# Fitting a minibinder to an EthD domain

The surface this binder covers combines two helices, a patch of beta strands and the loops beside them. It belongs to an EthD domain-containing protein from Sphingobium, and it mixes hydrophobic side chains with charged ones. The binder is a helical miniprotein of 87 residues.

Target sequence: MFKLIITIKKKKGMTLEQFMHHYDKVHIPLCQKIMPVPLHLHRRNYILTDHPFYGYVGDNRAEASHEPAFDVITEAFYEDEAAARASMDALFDQVIGPQVMEDEKNFCEPGGVNFYVVEVHQTAIPWGA

Starting binder: MRLEDWNMRYLAYSLASLLIDASGMSESELYAQLDAIKDQAKRSGLSYEDIKEAAMEVIRLRFGGRLSERQRRAIEEAVEAFRRRYQ

Structure prediction before any mutation:
């Protein structure tokens, strides 16, 4: 397993609902159709800025809201590093890449996509046991 | 290391795409989007020259000699605006 974290800042003026709809219902189906490398998992974790827990830090009680650096944290799981490389290289392919990147203009802030290779650590022991 | 190259390549493509579209945009829309790309590039430690040269390479590969005179002027003006705002 090889994991990428992808963060996206939504297009200015878009609501979170519009952003989720486009990413889930337009962008993902496009990528499923044209991207050459299958994923084991694609999980989108949207940041809920209107949730009471958002922005709560002891010193921030008087000023509860702030603009997040990104609006979604996507987890993409590939079979291995070679599969991830092939997928990312397709984004810069002269046929596939333009289709993906052109659709990103509809819901992403320009330059607002970032990629992180991560090492995954997991605790198997139940918390509180 | 290679992931850092992907982030630079993505930013370069984003800037190139914006520059191509510049002729159809108001100055305020263009400048706001140039600032968004600038902020991302600076957070990644990229110089103006790094991102500008990469974006111009994307434009050459995609459009070559197919740019209209209006598009060429708009790209040149937008590149100059990007340079000033990067400082």
């Amino acid at each position: 397993m090889f994991k990428l974290i992808i963060t996206i800042k939504k297009k200015k003026g878009m609501t979170l609902e519009q952003f989720m709809h486009h990413y889930d219902k337009v962008h993902i189906p496009l990528c499923q159709k044209i991207m050459p490398v299958p994923l084991h998992l694609h999980r989108r974790n949207y940041i809920l800025t209107d949730h009471p827990f958002y922005g709560y830090v002891g010193d921030n009680r008087a000023e509860a809201s702030h603009e997040p650096a990104f609006d979604v944290i996507t987890e993409a799981f590939y079979e291995d590093e070679a599969a991830a490389r092939a997928s990312m290289d397709a984004l810069f392919d002269q046929v596939i890449g333009p289709q993906v990147m052109e659709d990103e203009k509809n819901f992403c802030e320009p330059g607002g996509v970032n990629f992180y290779v991560v090492e995954v650590h997991q605790t198997a022991i139940p918390w509180g046991a | 290391m290679r992931l850092e190259d992907w982030n630079m390549r993505y930013l370069a493509y984003s800037l190139a795409s914006l520059l191509i579209d510049a002729s159809g945009m108001s100055e305020s829309e263009l400048y706001a989007q140039l600032d968004a790309i600038k902020d991302q590039a600076k957070r990644s430690g990229l110089s103006y020259e790094d991102i500008k040269e990469a974006a111009m390479e994307v434009i050459r590969l995609r459009f070559g000699g197919r740019l209209s005179e209006r598009q060429r002027r708009a790209i040149e003006e937008a590149v100059e605006a990007f340079r000033r705002r990067y400082q």

Every structure and binding change here is a computational prediction, not an observation. Each variant is built from the best design so far, called the parent, and compared with it. Mutations are always in the binder.

## Helix 1 and its neighbours

The first variant is L3I+L11Y. The binder's L3 rests on the target's strand residues F115, Y116 and V117, while L11 touches the target's G111. Adding these mutations should make binding far weaker, and no reliable bound structure emerges. Isoleucine may fit the strand poorly, or tyrosine may crowd the loop. The parent stays.

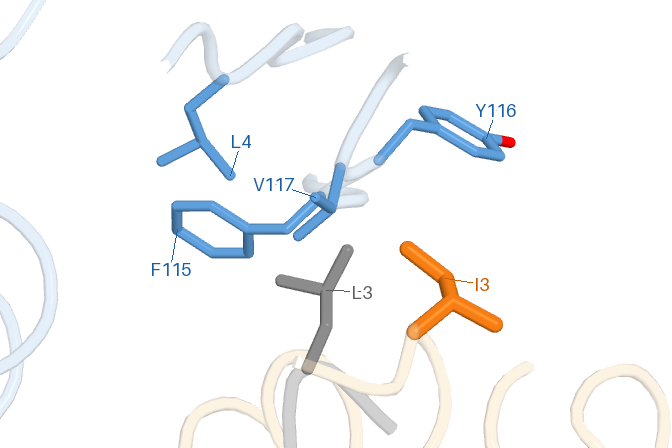
L3I beside target residues L4, F115, Y116 and V117, with the old side chain gray, the new one orange and the target's residues blue. Only one of the repeated predictions is pictured each time, with dashes for its possible hydrogen bonds; only those that persist from model to model count as bonds in the text.

R2Q+L3V changes the same leucine, along with a loop arginine that has no lasting target contact. It likely makes the binder neither tighter nor looser, and is not kept. V3 reaches the same strand residues, suggesting that a smaller hydrophobic group can serve, though the binder's R9 loses its salt bridge to the target's D89.

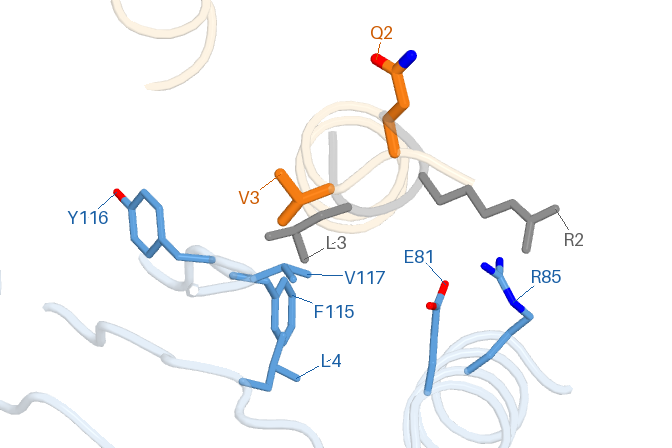
R2Q+L3V with target residues L4, E81, R85 and F115 to V117.

W6V+Y10L replaces two aromatics. W6 lies against the target's L4, R85 and M88; Y10 touches its M101, G111, V113 and F115 and hydrogen-bonds to E104. Due to these mutations, the predicted interaction is badly undermined, with no dependable pose. The smaller side chains probably leave hydrophobic surface uncovered, and leucine cannot supply that hydrogen bond.

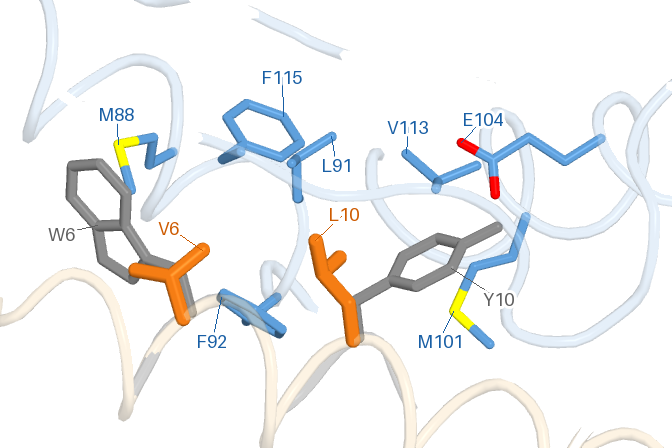
W6V+Y10L among target residues including M88, F92, M101, E104 and F115.

In S14A+D21G+A36M, the outgoing S14 grazes the target's G111, D21 forms a salt bridge with its K105, and A36, on helix 2, touches its E109. This combination should weaken binding greatly, and the binder's placement becomes uncertain. Glycine removes a charge and may loosen the helix, but methionine's bulk could also be responsible.

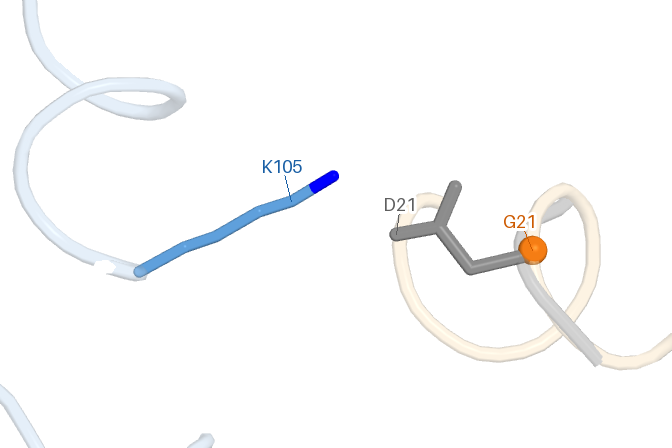
D21G near the target's K105, with the variant laid onto the parent's pose.

W6Y+Y10W+S14T swaps the two rings that lie against the target's helices and strands, and adds a methyl group to the serine near its G111. The variant is likely a tighter binder, and it becomes the parent.

Y6 now contacts the target's M88, D89 and F92, hydrogen-bonding to D89, which loses its salt bridge with the binder's R9. W10 spreads over the target's L91, F92, V100, M101, E104, V113 and F115 and retains the bond to E104. T14 meets the target's M101 and P110. Broader hydrophobic coverage with polar groups still paired is a plausible explanation, though no single mutation can take the credit.

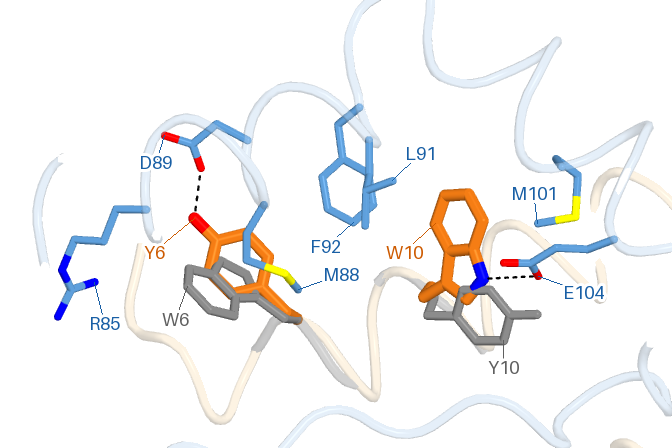
W6Y+Y10W with target residues including M88, D89, L91, F92, M101 and E104.

N7L+W10N+Q40N alters that broadly packed tryptophan, along with N7, which hydrogen-bonds to the backbone of the target's F115, and Q40, which touches its G111. With these changes, the modelled interaction is severely undermined and no clear pose remains. Leucine's side chain cannot bond to the strand, and asparagine is a small, polar substitute for tryptophan, so either could be costly.

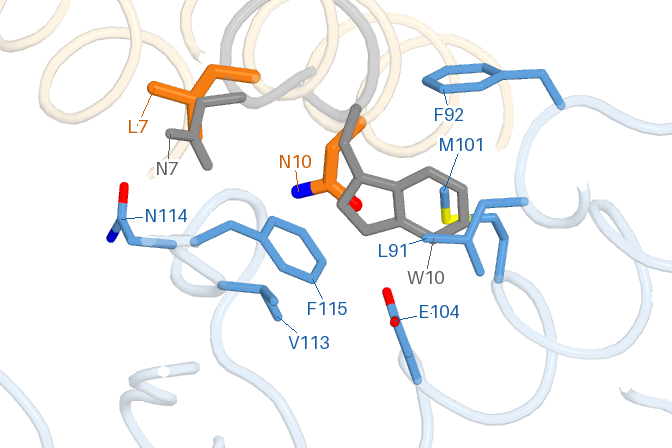
N7L+W10N with target residues including F92, M101, E104 and F115.

Next is L3N+R9K. In this parent, L3 touches the target's V117 and R9 leans on its F92. Adding the pair should make binding much weaker, and the complex has no convincing arrangement. Lysine keeps the charge, so suspicion falls more on placing polar asparagine against a hydrophobic strand.

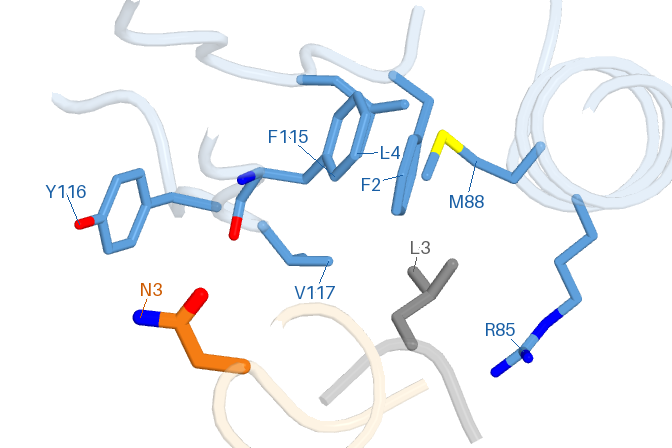
L3N overlaid on the parent's pose, near target residues including L4, F115, Y116 and V117.

Y6I+Y13L removes the tyrosine bonded to the target's D89 and another that covers its G97 and M101. This likely makes a looser binder than the parent. I6 touches the target's M88, F92 and F115 but cannot bond to D89, and L13 shifts to F92. The binder's T14 and S17 also lose touch with M101. These losses apparently outweigh new contacts from the binder's M1 and Q40.

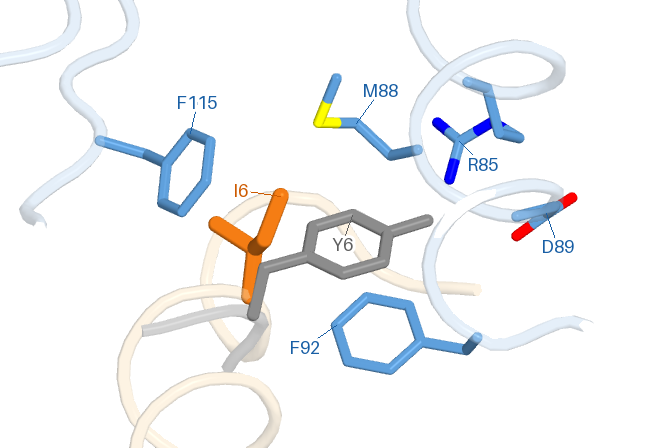
Y6I with target residues R85, M88, D89, F92 and F115.

## The rim and the central helix

A32S+I59V changes positions in helices 2 and 3, neither in steady contact with the target. Due to this pair, the predicted interaction is reinforced, and the variant becomes the parent. S32 only brushes the target's K12, and V59 makes no lasting contact, so the contacts do not explain the gain.

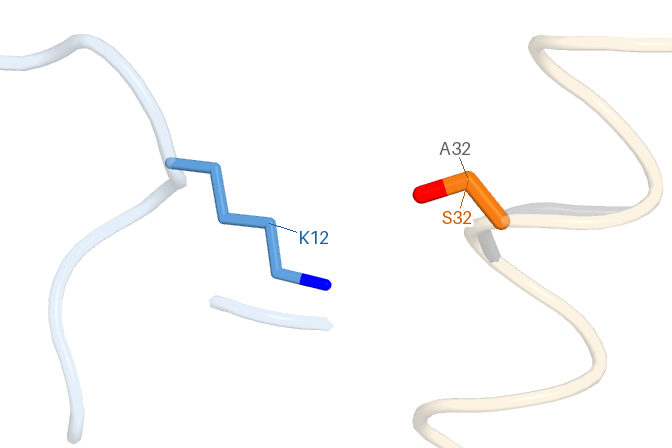
A32S beside the target's K12.

Y6W+W10Y+T14R restores the original rings at the positions bonded to the target's D89 and E104, and puts arginine where threonine meets its M101 and P110. These mutations should make binding far weaker, and no trustworthy pose results. Since the starting design docks with those same rings, a long, charged residue at position 14 is a reasonable suspect, although reversing the swap may also contribute.

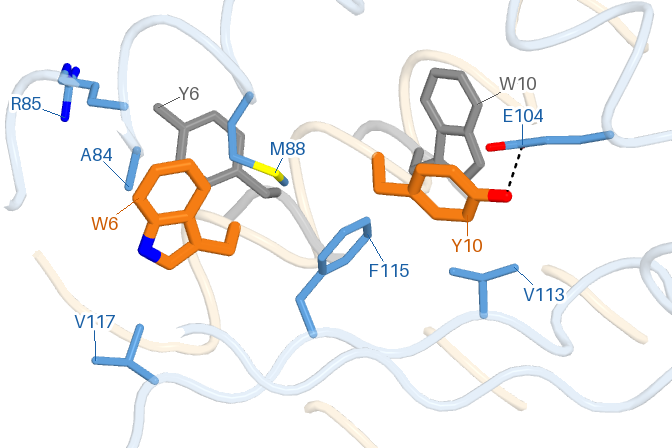
Y6W+W10Y with target residues including R85, M88, E104, V113 and F115.

In L18I+A36S, the leucine has no regular partner on the target, while the alanine rests against the target's E109. The variant likely binds about as well as the parent, which stays. S36 hydrogen-bonds to E109 and touches the target's P110, which I18 just skims. An extra hydrogen bond need not bring a net gain, perhaps because its partners must first give up water.

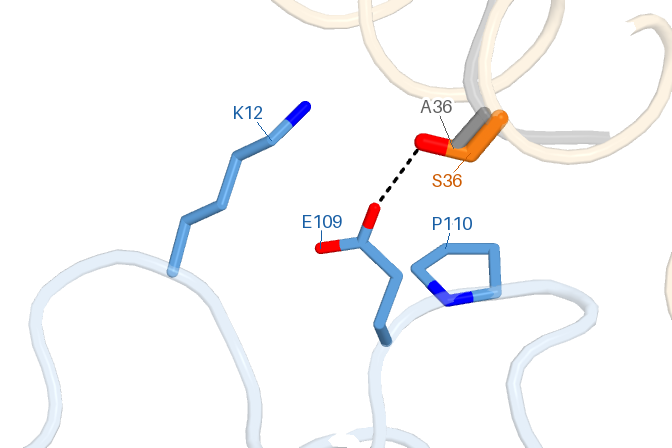
A36S with target residues K12, E109 and P110.

R9E+Q40N+R62Q changes residues that touch the target's F92, G111 and Q94, respectively. As a result, the computed interaction is heavily undermined, leaving the binding geometry unresolved. Removing two positive charges and adding a negative one may be unfavourable near the target's acidic D89 and D93. Shortening Q40 could matter too.

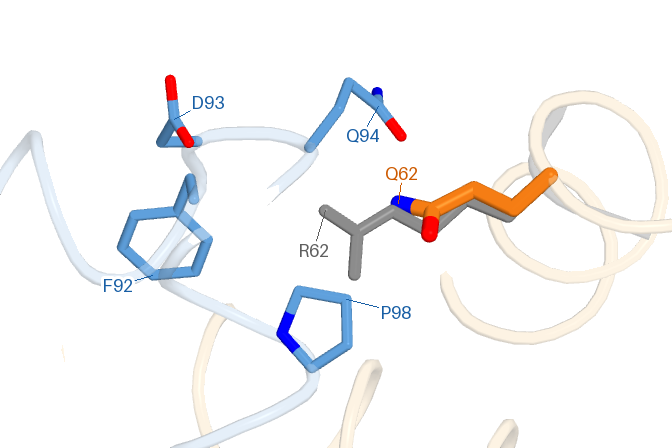
R62Q laid onto the parent's pose, with target residues F92, D93, Q94 and P98.

S17L+I37F enlarges two side chains. S17 touches the target's M101 and hydrogen-bonds to its K105, while I37 sits against its P110. Adding both should weaken binding sharply, and the binder finds no well-defined position. There may be too little room for the larger groups, and leucine forfeits the hydrogen bond.

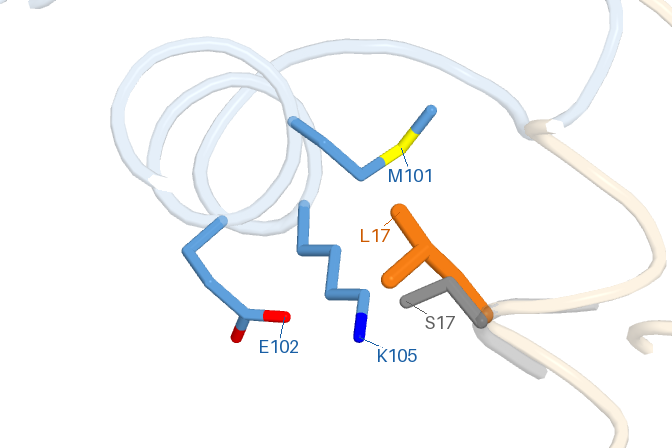
S17L superimposed on the parent's pose, with target residues M101, E102 and K105.

M8F+A36S revisits the alanine beside the target's E109, this time also replacing a methionine with no stable target contact. It likely makes the binder tighter, and both mutations are carried forward. S36 now hydrogen-bonds to the target's K12 as well as E109, and touches P110. F8 has no steady partner across the interface. Because A36S brings no predicted gain alongside L18I, serine cannot simply take the credit; F8 might help by adjusting the binder's own packing.

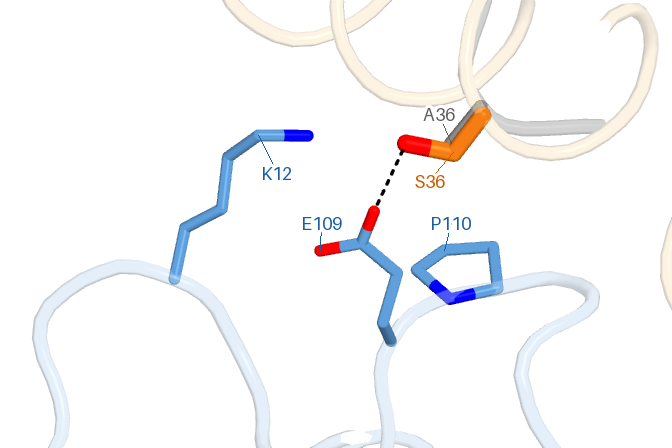
A36S and the target's K12, E109 and P110.

## The target's strand and adjoining loops

N7K+L46S replaces the asparagine bonded to the backbone of the target's F115, plus a loop leucine with no persistent target contact. Due to these mutations, the interaction is expected to suffer greatly, and no reliable pose appears. Both variants that replace N7 fare badly, which suggests its short amide suits the strand, though neither changes it alone.

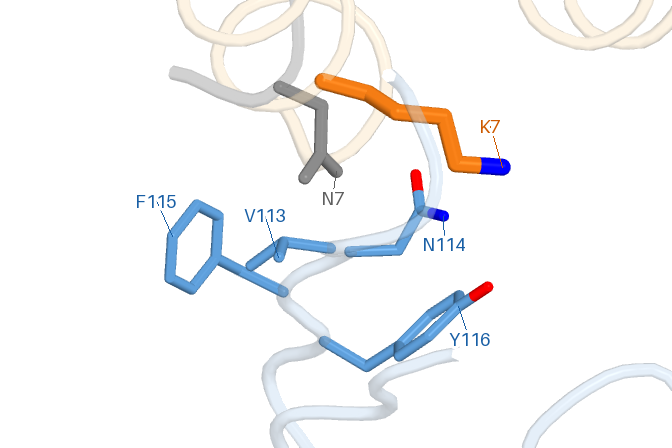
N7K laid onto the parent's pose, with target residues V113, N114, F115 and Y116.

L3T+S36D changes the leucine covering the target's L4, F115, Y116 and V117, and the serine bonded to its K12 and E109. Adding this pair should make binding far weaker, and the docking becomes uncertain. Threonine resembles the tolerated valine in shape but is more polar, while aspartate may repel E109.

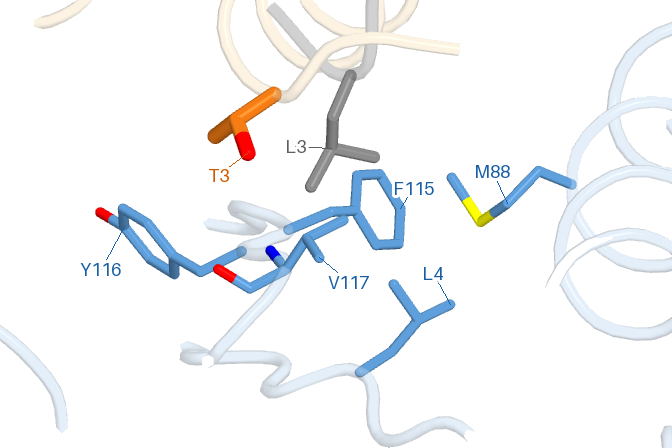
L3T overlaid on the parent's pose, with target residues L4, F115, Y116 and V117.

Y6W+S36E replaces that same serine and the tyrosine lying against the target's M88, D89 and F92. It likely makes a much looser binder, again without a settled pose. Tryptophan lacks the hydroxyl that bonds to D89, and glutamate brings a like charge toward the target's E109. Either or both could explain the decline.

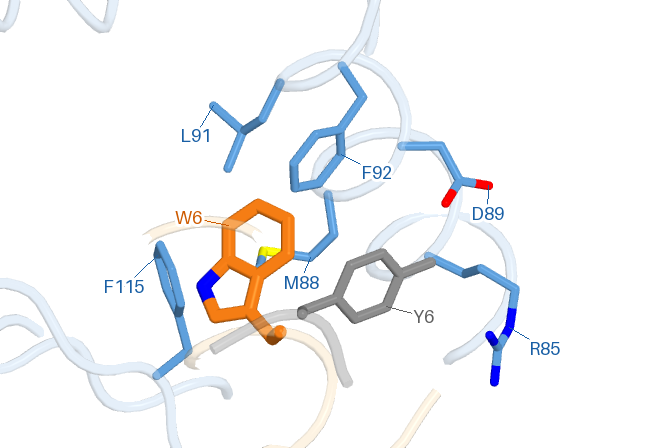
Y6W placed on the parent's pose, with target residues including M88, D89 and F92.

## What this target wants from a binder

The best design carries W6Y+M8F+Y10W+S14T+A32S+A36S+I59V. It is predicted to bind far better than the starting design, with a confidently modelled interface.

Final binder: MRLEDYNFRWLAYTLASLLIDASGMSESELYSQLDSIKDQAKRSGLSYEDIKEAAMEVVRLRFGGRLSERQRRAIEEAVEAFRRRYQ

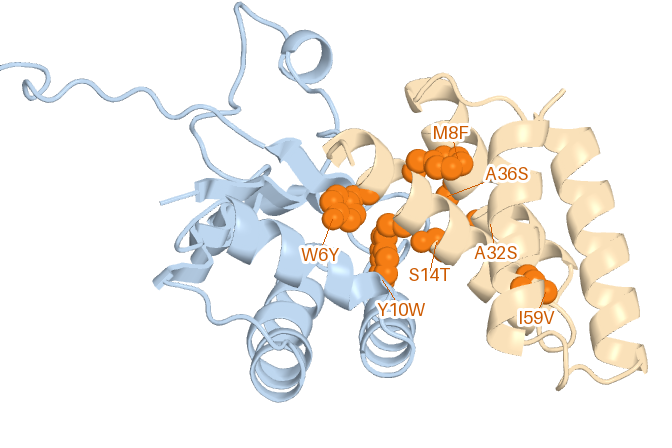
The final complex, with the target pale blue, the binder pale orange and side chains that differ from the start shown as orange spheres.

The predictions favor an interface carried by aromatics on helix 1. The binder's Y6 and W10 cover the target's hydrophobic surface around M88, F92, M101 and F115 while hydrogen-bonding to D89 and E104. The binder's Y13 and compact T14 extend that coverage. Along the target's strand, the favored residues are a hydrophobic leucine or valine at binder position 3 and a backbone-binding asparagine at position 7.

At the rim, the favored design uses short polar groups: S17 and D21 meet the target's K105, and S36 meets its K12 and E109. It also keeps R9 and R62 near the target's F92, and I37 and Q40 against the target loop at P110 and G111.

The predictions disfavor variants that shrink the aromatics, make position 3 polar, put an acid at position 36, remove the interface arginines or add much bulk at positions 11, 14, 17, 36 or 37. Every variant combines mutations, so each of these preferences remains an inference about the individual position.